A nanobody against an NADH dehydrogenase subunit, mutant by mutant

The target is an NADH dehydrogenase subunit from Methanospirillum; the sequence shown may be only one domain of it.

Target sequence: MRKEGQETIEVTLQTLASEVQKQKDIGSRLVQICCARIGDDFELHYSFEHVDQDQKFKFVDLKLITDAGSPINSITGIYFAAFGYENEISDLYGLKIQGNLLDFKGTFITTSIPYPFGKPTVAKKEGA

Starting nanobody: DVQLVESGGGLVQPGGSLRLSCAYSGSSYIVIVVDWYRQAPGKERELVAGIMLFIKSDADSTNYADSVKGRFTISRDSAKNTVYLQMNSLKPEDTAVYYCNAEAMRGRRAYNYWGQGTQVTVSS

Modelled complex:
């Protein structure tokens, strides 16, 4: 996992878009966006690769830590292919990703329960 | 895989115009974005213009680097699988190798493919 030429840059909700734009400006490929739940928070990784001027592969990972209630700005305006990763993350984790240019509004992945990888829901009272 | 063929480069005087073409082809992939990059000698590669092919509004589907806004226009001919970069009011600073890059989907994954590049030289 920790390969030569790999870099991790910590980003915030406010700096995510600008750091992604830097990758687009130099011609990086968006490799993936993945998400993991860490306690009550979520850790997202926006992974990019490019070939530098010495013809060596470089891997850049933008790491975002956030909570379930804070909206995340979509990067589909920069990397359109992100629509798939963003819809998948929203469907599986329930995170609020706003501005997705191709938003499926929760219907991108079929699941047996909503947000199976998100925070546990509060149990509803049995009142029937 | 997606294959990209650039054409239309050449030598032009300052103030002149060129039209670059990027023809893309391939099977099992859907090209969703085409971008133009350029690299001048001794400089890093930079984004020039891009177009998202699945968005119909030009205002919402195209983007330009500040240095080329108002002078360059990116457009598409979807029937020919070709994206164009119309380059007007060319300056010596526009001298570079121009590359097209395609963002293409296969399933849920995206891949980027580069062309070989075409030289644009602006000199008096």
């Amino acid at each position: 996992m920790r390969k030569e030429g790999q870099e991790t840059i910590e980003v915030t909700l406010q700096t995510l878009a600008s750091e992604v734009q830097k990758q687009k400006d130099i011609g990086s490929r968006l490799v993936q966006i993945c998400c993991a739940r860490i306690g009550d928070d979520f850790e997202l990784h926006y992974s990019f690769e490019h070939v530098d001027q010495d013809q060596k592969f470089k891997f850049v990972d933008l790491k975002l830590i956030t909570d379930a209630g804070s909206p995340i700005n979509s990067i589909t305006g920069i990397y359109f292919a992100a629509f798939g990763y963003e819809n998948e993350i929203s469907d599986l984790y329930g995170l609020k990703i706003q501005g997705n240019l191709l938003d499926f509004k929760g219907t991108f992945i079929t699941t047996s329960i909503p947000y199976p990888f998100g925070k546990p829901t509060v149990a509803k009272k049995e009142g029937a | 895989d997606v294959q990209l063929v650039e054409s239309g480069g050449g030598l032009v005087q300052p103030g002149g115009s060129l039209r670059l073409s990027c023809a893309y082809s391939g099977s099992s992939y859907i090209v969703i974005v085409v971008d133009w990059y350029r690299q001048a000698p001794g400089k890093e590669r930079e984004l020039v213009a891009g177009i998202m092919l699945f968005i119909k509004s030009d205002a919402d589907s195209t983007n330009y680097a500040d240095s080329v806004k108002g002078r360059f226009t990116i457009s598409r001919d979807s029937a020919k699988n070709t994206v164009y970069l119309q380059m007007n009011s060319l300056k010596p600073e526009d001298t570079a190798v121009y590359y097209c890059n395609a963002e293409a989907m296969r399933g849920r994954r995206a891949y980027n493919y580069w062309g070989q590049g075409t030289q644009v030289t602006v000199s008096s």

Every structure and every judgment about binding below comes from computation, not from a laboratory measurement. Residues are numbered sequentially along each chain, not by an antibody scheme.

The first mutant was built on the starting design, which served as the first incumbent, meaning the best design so far. It carried two replacements in CDR3: arginine 108 to glutamine and arginine 109 to lysine. Arg108 had formed a salt bridge with the target's Glu88, while Arg109 only grazed Val31 and Tyr85. Taken on its own, this pair appears to disfavor binding, by a plain predicted margin, so the incumbent stayed. Gln108 rested on the target's Phe108, and Lys109 held no lasting contact. Glutamine carries no charge, so losing the ionic pair with Glu88 probably contributed.

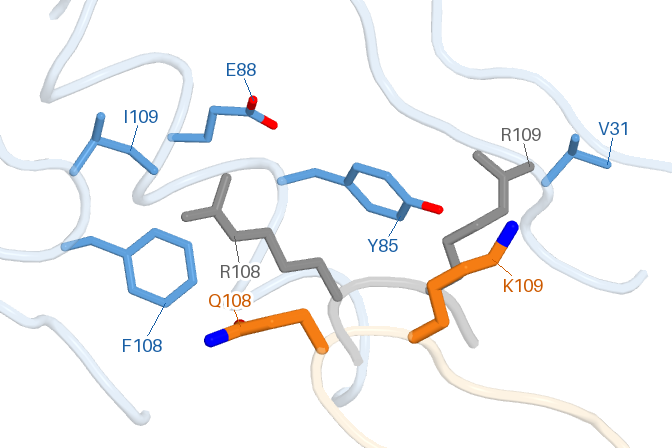
Arginine 108 to glutamine and arginine 109 to lysine, with old side chains gray, new ones orange, and target residues including Glu88 and Phe108 blue. Only one of the repeated predictions is pictured each time, with dashes for its possible hydrogen bonds; the discussion ignores those that don't recur across predictions.

The next mutant, again from the starting design, combined three CDR3 replacements: arginine 108 to glutamine, tyrosine 111 to aspartate and asparagine 112 to arginine. Arg108 had its salt bridge with Glu88, Tyr111 just brushed the target's Arg29, and Asn112 lay against Arg29. The predicted effect of the trio on binding was detrimental, and the incumbent stayed. Gln108 and Asp111 had no lasting contact, the binder shifted on the target, and Arg112 sat close to Lys24. Two positive charges repel, which may explain part of the loss.

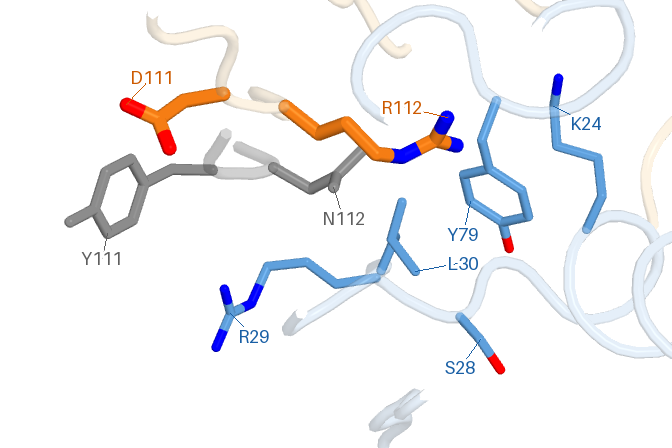
Asparagine 112 to arginine and tyrosine 111 to aspartate, near the target's Lys24, Arg29 and Tyr79.

The third mutant joined isoleucine 32 to phenylalanine in CDR1 with tyrosine 111 to glutamate and asparagine 112 to aspartate in CDR3. Ile32 had rested on the target's Phe80 and Ala81, Tyr111 had grazed Arg29, and Asn112 had lain against it. Scored together, the three gave this predicted verdict: a large loss. The incumbent stayed. The model could not place this binder reliably, so there are no new contacts to read and no replacement can be singled out.

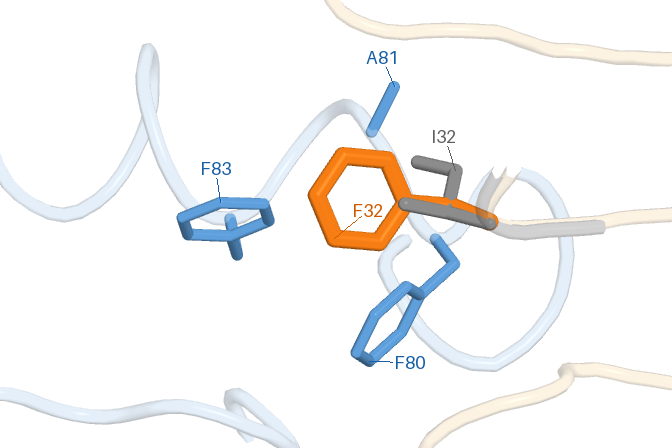
Isoleucine 32 to phenylalanine, laid onto the earlier design's pose, with the target's Phe80, Ala81 and Phe83.

Next came methionine 52 to isoleucine in CDR2 and methionine 105 to glutamine in CDR3. Met52 had covered the target's Phe80 and Leu101; Met105 had covered Ala81 and Phe83. The binder with both replacements should bind the target less avidly than the incumbent, which was kept. Ile52 still met Phe80 but no longer Leu101, and Gln105 kept only Phe83. Trading nonpolar methionine for polar glutamine beside Ala81 and Phe83 probably did not help.

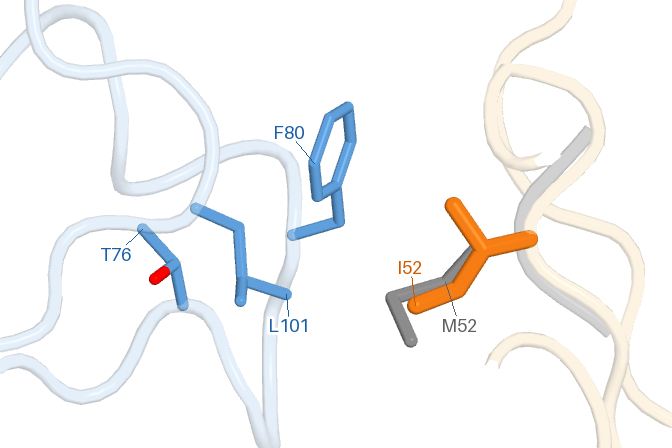
Methionine 52 to isoleucine, near the target's Thr76, Phe80 and Leu101.

The following mutant paired serine 28 to glycine in CDR1 with asparagine 112 to phenylalanine in CDR3. Ser28 had no lasting contact with the target, and Asn112 lay against Arg29. Taken on its own, the pair appears to favor binding, by a plain predicted margin, and both replacements were carried forward in a new incumbent. Gly28 still touched nothing. Phe112 reached Arg29, Leu30, Tyr79 and Ala81, while the binder's Glu103 gained a salt bridge with Lys24. The larger nonpolar surface of phenylalanine is the likeliest reason, although the two replacements were not tested apart.

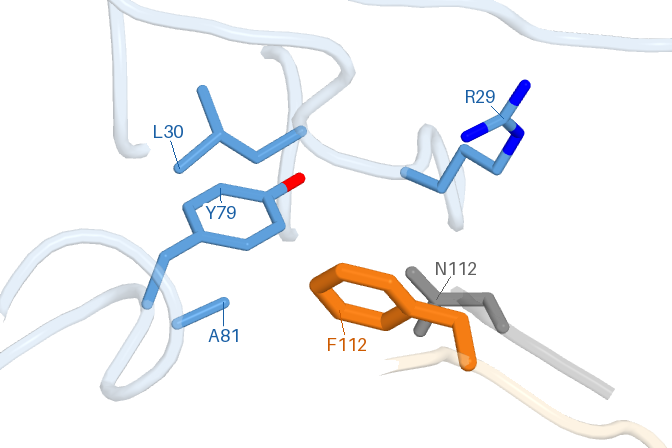
Asparagine 112 to phenylalanine, near the target's Arg29, Leu30, Tyr79 and Ala81.

From this incumbent, a mutant combined isoleucine 32 to phenylalanine with phenylalanine 112 to asparagine. Ile32 now rested on Phe80 alone, and Phe112 had its four neighbors. The effect of the two on binding was predicted to be strongly detrimental, and the incumbent stayed. Phe32 still lay on Phe80, but Asn112 only skimmed Arg29, and Glu103 lost a hydrogen bond to the backbone of Ala81. Asparagine is smaller and more polar, so the lost nonpolar contact probably mattered; the share due to Phe32 is unknown.

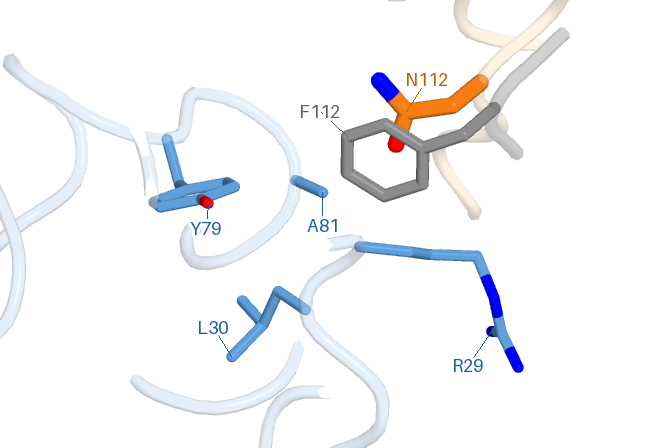
Phenylalanine 112 to asparagine, near the target's Arg29, Leu30, Tyr79 and Ala81.

Another mutant set methionine 52 to proline beside phenylalanine 112 to asparagine. Met52 had only a slight contact with Leu101, while Phe112 covered Arg29, Leu30, Tyr79 and Ala81. Scored together, they drew a predicted verdict of loss, and the incumbent stayed. Pro52 had no lasting contact, and Asn112 kept only Arg29. The binder shifted, and Glu103 gave up its salt bridge with Lys24. Less nonpolar cover at position 112 is again a plausible cause.

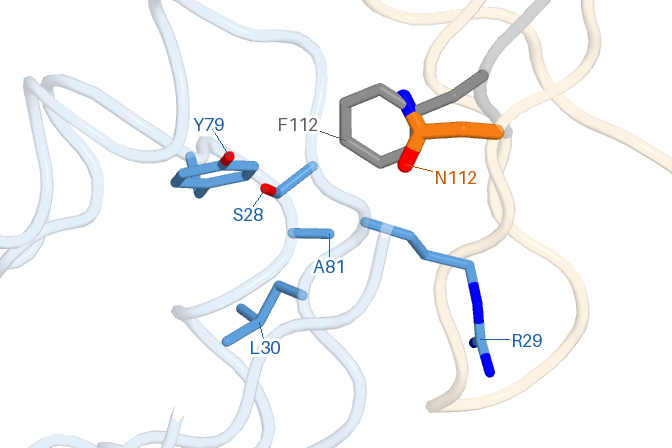
Phenylalanine 112 to asparagine, near the target's Ser28, Arg29, Leu30, Tyr79 and Ala81.

Then phenylalanine 54 to proline, in CDR2, was joined to phenylalanine 112 to glycine. Phe54 had rested on Phe80, and Phe112 on its usual four residues. The binder with these replacements should bind the target less avidly than the incumbent, which was retained. Pro54 still met Phe80, but Gly112 barely reached Arg29, the pose moved, and the salt bridge from Glu103 to Lys24 disappeared. Glycine has no side chain to cover the nonpolar surface, a likely part of the loss.

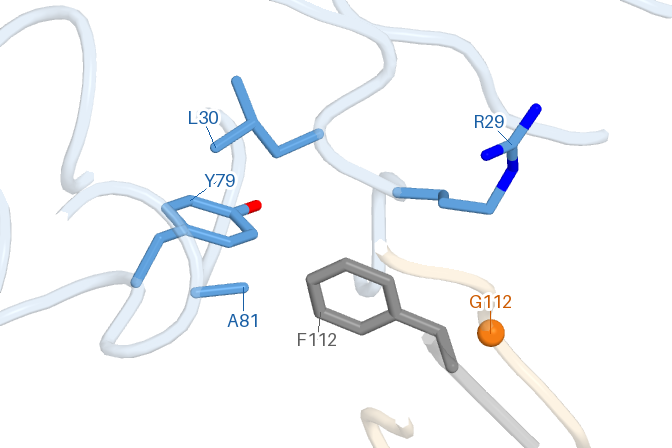
Phenylalanine 112 to glycine, near the target's Arg29, Leu30, Tyr79 and Ala81.

The next mutant carried aspartate 35 to glutamate in CDR1 and arginine 109 to threonine in CDR3. Asp35 had formed a salt bridge with the target's Lys24, and Arg109 a hydrogen bond with Tyr85. Taken on its own, the pair appears to disfavor binding, by a large predicted margin, so the incumbent stayed. No reliable pose emerged. Glutamate keeps the charge but is longer, which may not suit this spot; the missing contacts leave that unproven.

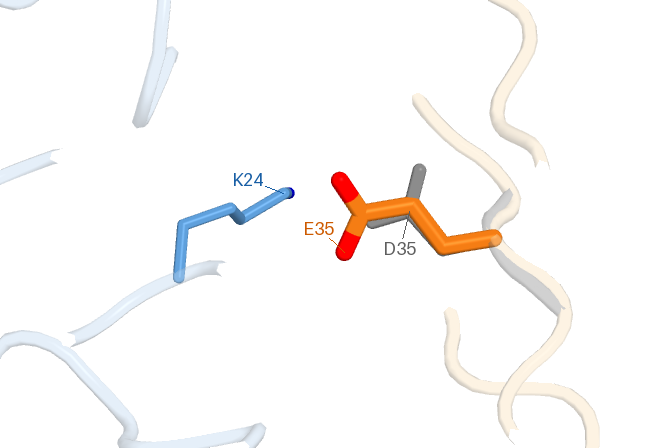
Aspartate 35 to glutamate, laid onto the earlier design's pose, with the target's Lys24.

Two CDR3 replacements followed: arginine 108 to methionine and phenylalanine 112 to methionine. Arg108 had hydrogen-bonded to the backbone of the target's Phe108 and lain on its ring, while Phe112 covered its four residues. The effect on binding was predicted to be neutral, and the incumbent stayed. Met108 had no lasting contact, yet Met112 still covered Arg29 and Tyr79. Methionine is also large and nonpolar, which may be why position 112 tolerated it.

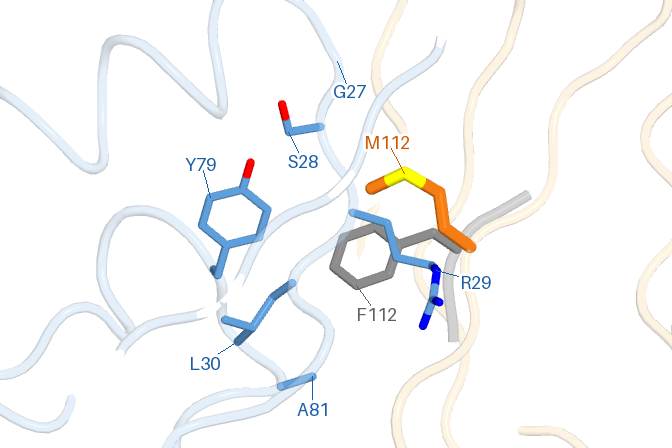
Phenylalanine 112 to methionine, near the target's Arg29, Leu30, Tyr79 and Ala81.

Another mutant paired aspartate 35 to asparagine with phenylalanine 54 to tyrosine. Asp35 held its salt bridge with Lys24, and Phe54 rested on Phe80. Scored together, they drew a predicted verdict of neutral, and the incumbent stayed. Asn35, being uncharged, only grazed Lys24, while Tyr54 covered both Phe80 and Leu101. The added contact may have offset the lost charge pair, but the two effects were not separated.

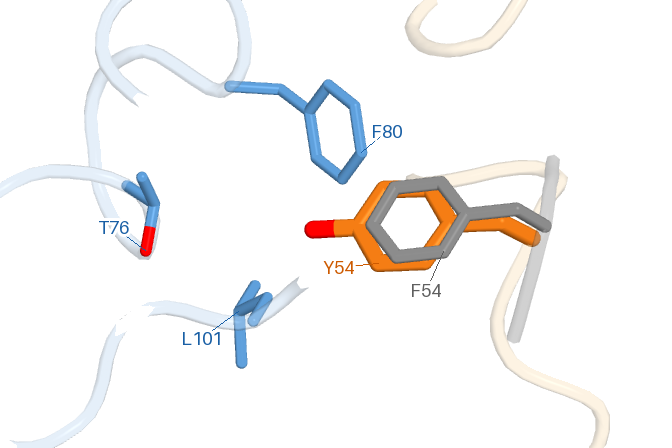
Phenylalanine 54 to tyrosine, near the target's Thr76, Phe80 and Leu101.

Three replacements came next: isoleucine 32 to leucine, alanine 110 to glycine and phenylalanine 112 to asparagine. Ile32 had lain on Phe80, Ala110 on Ala81, and Phe112 on its four residues. The binder with all three should bind the target far less avidly than the incumbent, which stayed. Leu32 kept Phe80, but Gly110 and Asn112 were left with only faint contacts to Ala81 and Arg29. Glu103 also lost its salt bridge with Lys24. Shedding nonpolar surface at 110 and 112 probably contributed.

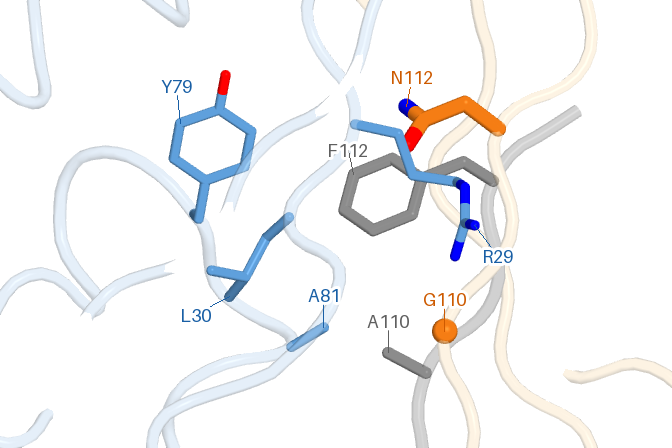
Phenylalanine 112 to asparagine and alanine 110 to glycine, near the target's Arg29, Leu30, Tyr79 and Ala81.

The next mutant combined tyrosine 29 to arginine in CDR1 with leucine 53 to arginine and serine 57 to glycine in CDR2. None of the three old residues had a lasting contact with the target. Taken on its own, the trio appears to favor binding, by a plain predicted margin, and all three were carried forward in a new incumbent. The new residues touched nothing either. The pose shifted: Met52 gained Phe80, Phe54 lost it, and Arg45 gained a hydrogen bond to the backbone of Ile26. The contacts do not explain why the replacements caused this.

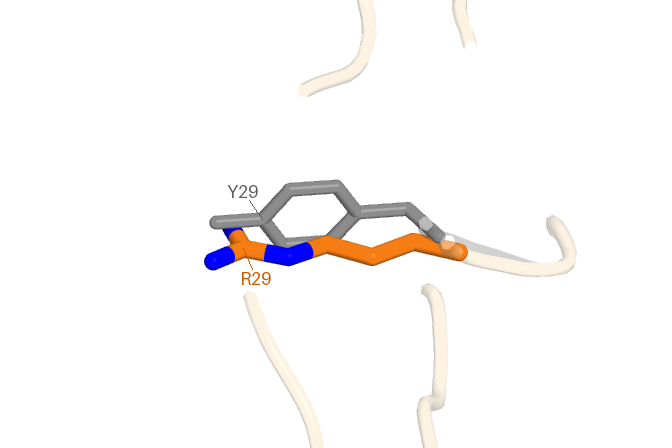
Tyrosine 29 to arginine, with no target residue close enough to be drawn.

On this background, glutamate 103 to tryptophan was joined to arginine 109 to isoleucine, both in CDR3. Glu103 had a salt bridge with Lys24, hydrogen bonds to the backbone of Phe80 and Ala81, and contact with Tyr79 and Phe80; Arg109 merely grazed Phe83. The effect on binding was predicted to be strongly detrimental, and the incumbent stayed. The binder could not be placed with confidence. Tryptophan has no charge to pair with Lys24, a probable factor.

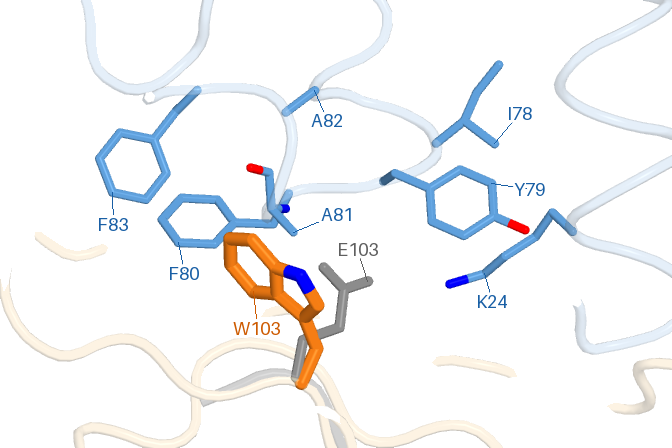
Glutamate 103 to tryptophan, laid onto the earlier design's pose, with target residues including Lys24, Tyr79, Phe80 and Ala81.

Next, arginine 109 to threonine was paired with phenylalanine 112 to tyrosine. Arg109 had its slight contact with Phe83, and Phe112 covered Arg29, Leu30, Tyr79 and Ala81. Scored together, they drew a predicted verdict of neutral, so the incumbent stayed. Thr109 had no lasting contact, and Tyr112 kept Arg29 and Tyr79. The pose shifted, Glu103 lost its salt bridge, and Met105 gained Ala81. Tyrosine retains an aromatic ring, which may explain why it was tolerated.

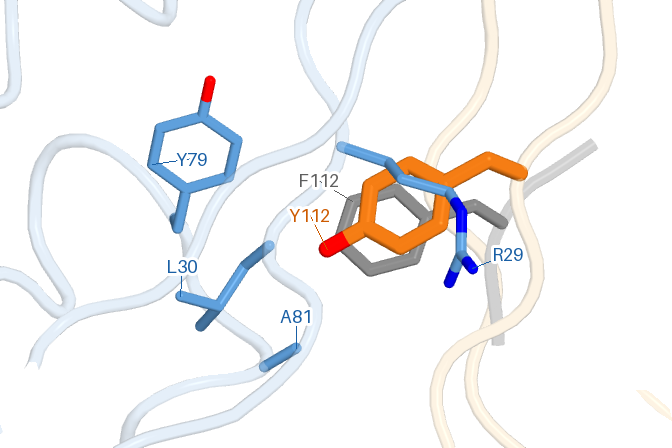
Phenylalanine 112 to tyrosine, near the target's Arg29, Leu30, Tyr79 and Ala81.

The following mutant carried isoleucine 32 to valine and tyrosine 111 to aspartate. Ile32 rested on Phe80, and Tyr111 had no lasting contact. The binder with both should bind the target more avidly than the incumbent, by a plain margin, and both were carried forward in a new incumbent. Val32 still lay on Phe80, Asp111 touched nothing lasting, and Met52 lost Phe80. These contacts do not account for the predicted gain.

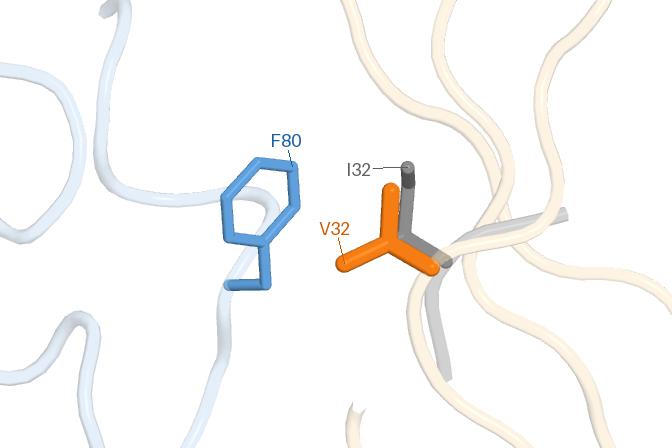
Isoleucine 32 to valine, near the target's Phe80.

Two CDR1 replacements were then combined: valine 32 to tryptophan and aspartate 35 to tryptophan. Val32 had rested on Phe80, and Asp35 had paired with Lys24. Taken on its own, the double replacement appears to disfavor binding, by a large predicted margin, and the incumbent stayed. Again no dependable pose was found. Tryptophan is far bulkier than either old residue and cannot replace aspartate's charge, so both spots were probably ill served.

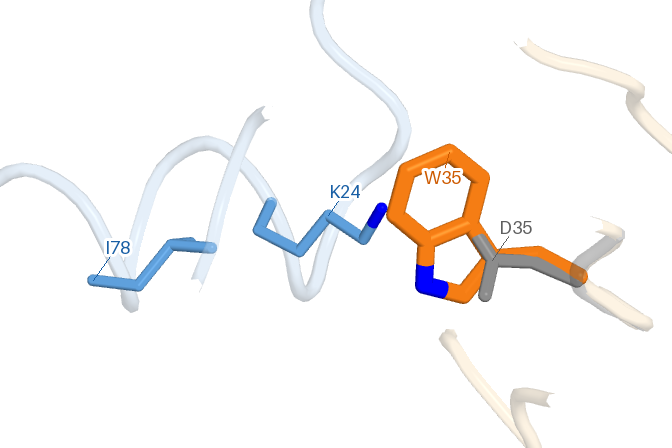
Aspartate 35 to tryptophan, laid onto the earlier design's pose, with the target's Lys24 and Ile78.

The last mutant returned valine 32 to isoleucine and changed phenylalanine 112 to arginine. Val32 lay on Phe80, and Phe112 on Arg29, Leu30, Tyr79 and Ala81. The effect on binding was predicted to be strongly detrimental, and the incumbent stayed. Ile32 kept Phe80, but Arg112 came close to Lys24, and Glu103 lost its salt bridge with that lysine. Repulsion between like charges is the likeliest reason.

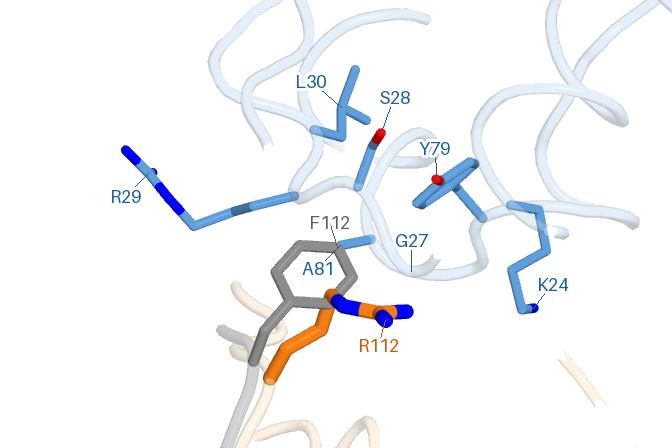
Phenylalanine 112 to arginine, near target residues including Lys24, Arg29, Leu30 and Tyr79.

The best design overall was therefore the mutant with Val32 and Asp111, which also carried Gly28, Arg29, Arg53, Gly57 and Phe112. Its predicted improvement over the starting design was large.

Final nanobody: DVQLVESGGGLVQPGGSLRLSCAYSGSGRIVVVVDWYRQAPGKERELVAGIMRFIKGDADSTNYADSVKGRFTISRDSAKNTVYLQMNSLKPEDTAVYYCNAEAMRGRRADFYWGQGTQVTVSS

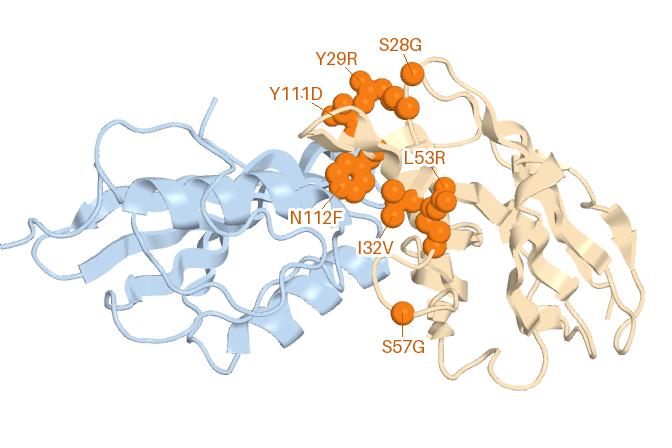
The whole final complex, with the target pale blue, the binder pale orange, and side chains that differ from the start shown as orange spheres.

What the predictions favor is a binder that covers the target's nonpolar patch while answering its positive charge. Position 112 offers the most consistent lesson. Phenylalanine there spans Arg29, Leu30, Tyr79 and Ala81; methionine and tyrosine appeared in neutral mutants, whereas every mutant that took phenylalanine back to asparagine, or to glycine or arginine, was predicted to be worse. Arginine is best avoided there, since it sits near Lys24.

Acidic side chains suit Lys24. Asp35 and Glu103 both pair with it in the final model, and tryptophan at either position came with a large predicted loss. The charge at 35 is not proven essential, because asparagine was tolerated alongside Tyr54, and glutamate was tested only together with Thr109.

Position 32 needs a nonpolar side chain against Phe80. Valine and isoleucine both served, while phenylalanine, leucine and tryptophan appeared only in mutants with large predicted losses, always with other changes. Nonpolar residues at 52, 54, 55, 105 and 110 add cover over the same region, and polar glutamine at 105 is a doubtful choice. Arg108 makes useful contacts with Phe108, but its loss was tolerated when methionine filled both 108 and 112.

Finally, some predicted gains came with residues that touch nothing: the changes at 29, 53 and 57, and Asp111, which also appeared in a losing mutant. They are better treated as observations than as rules.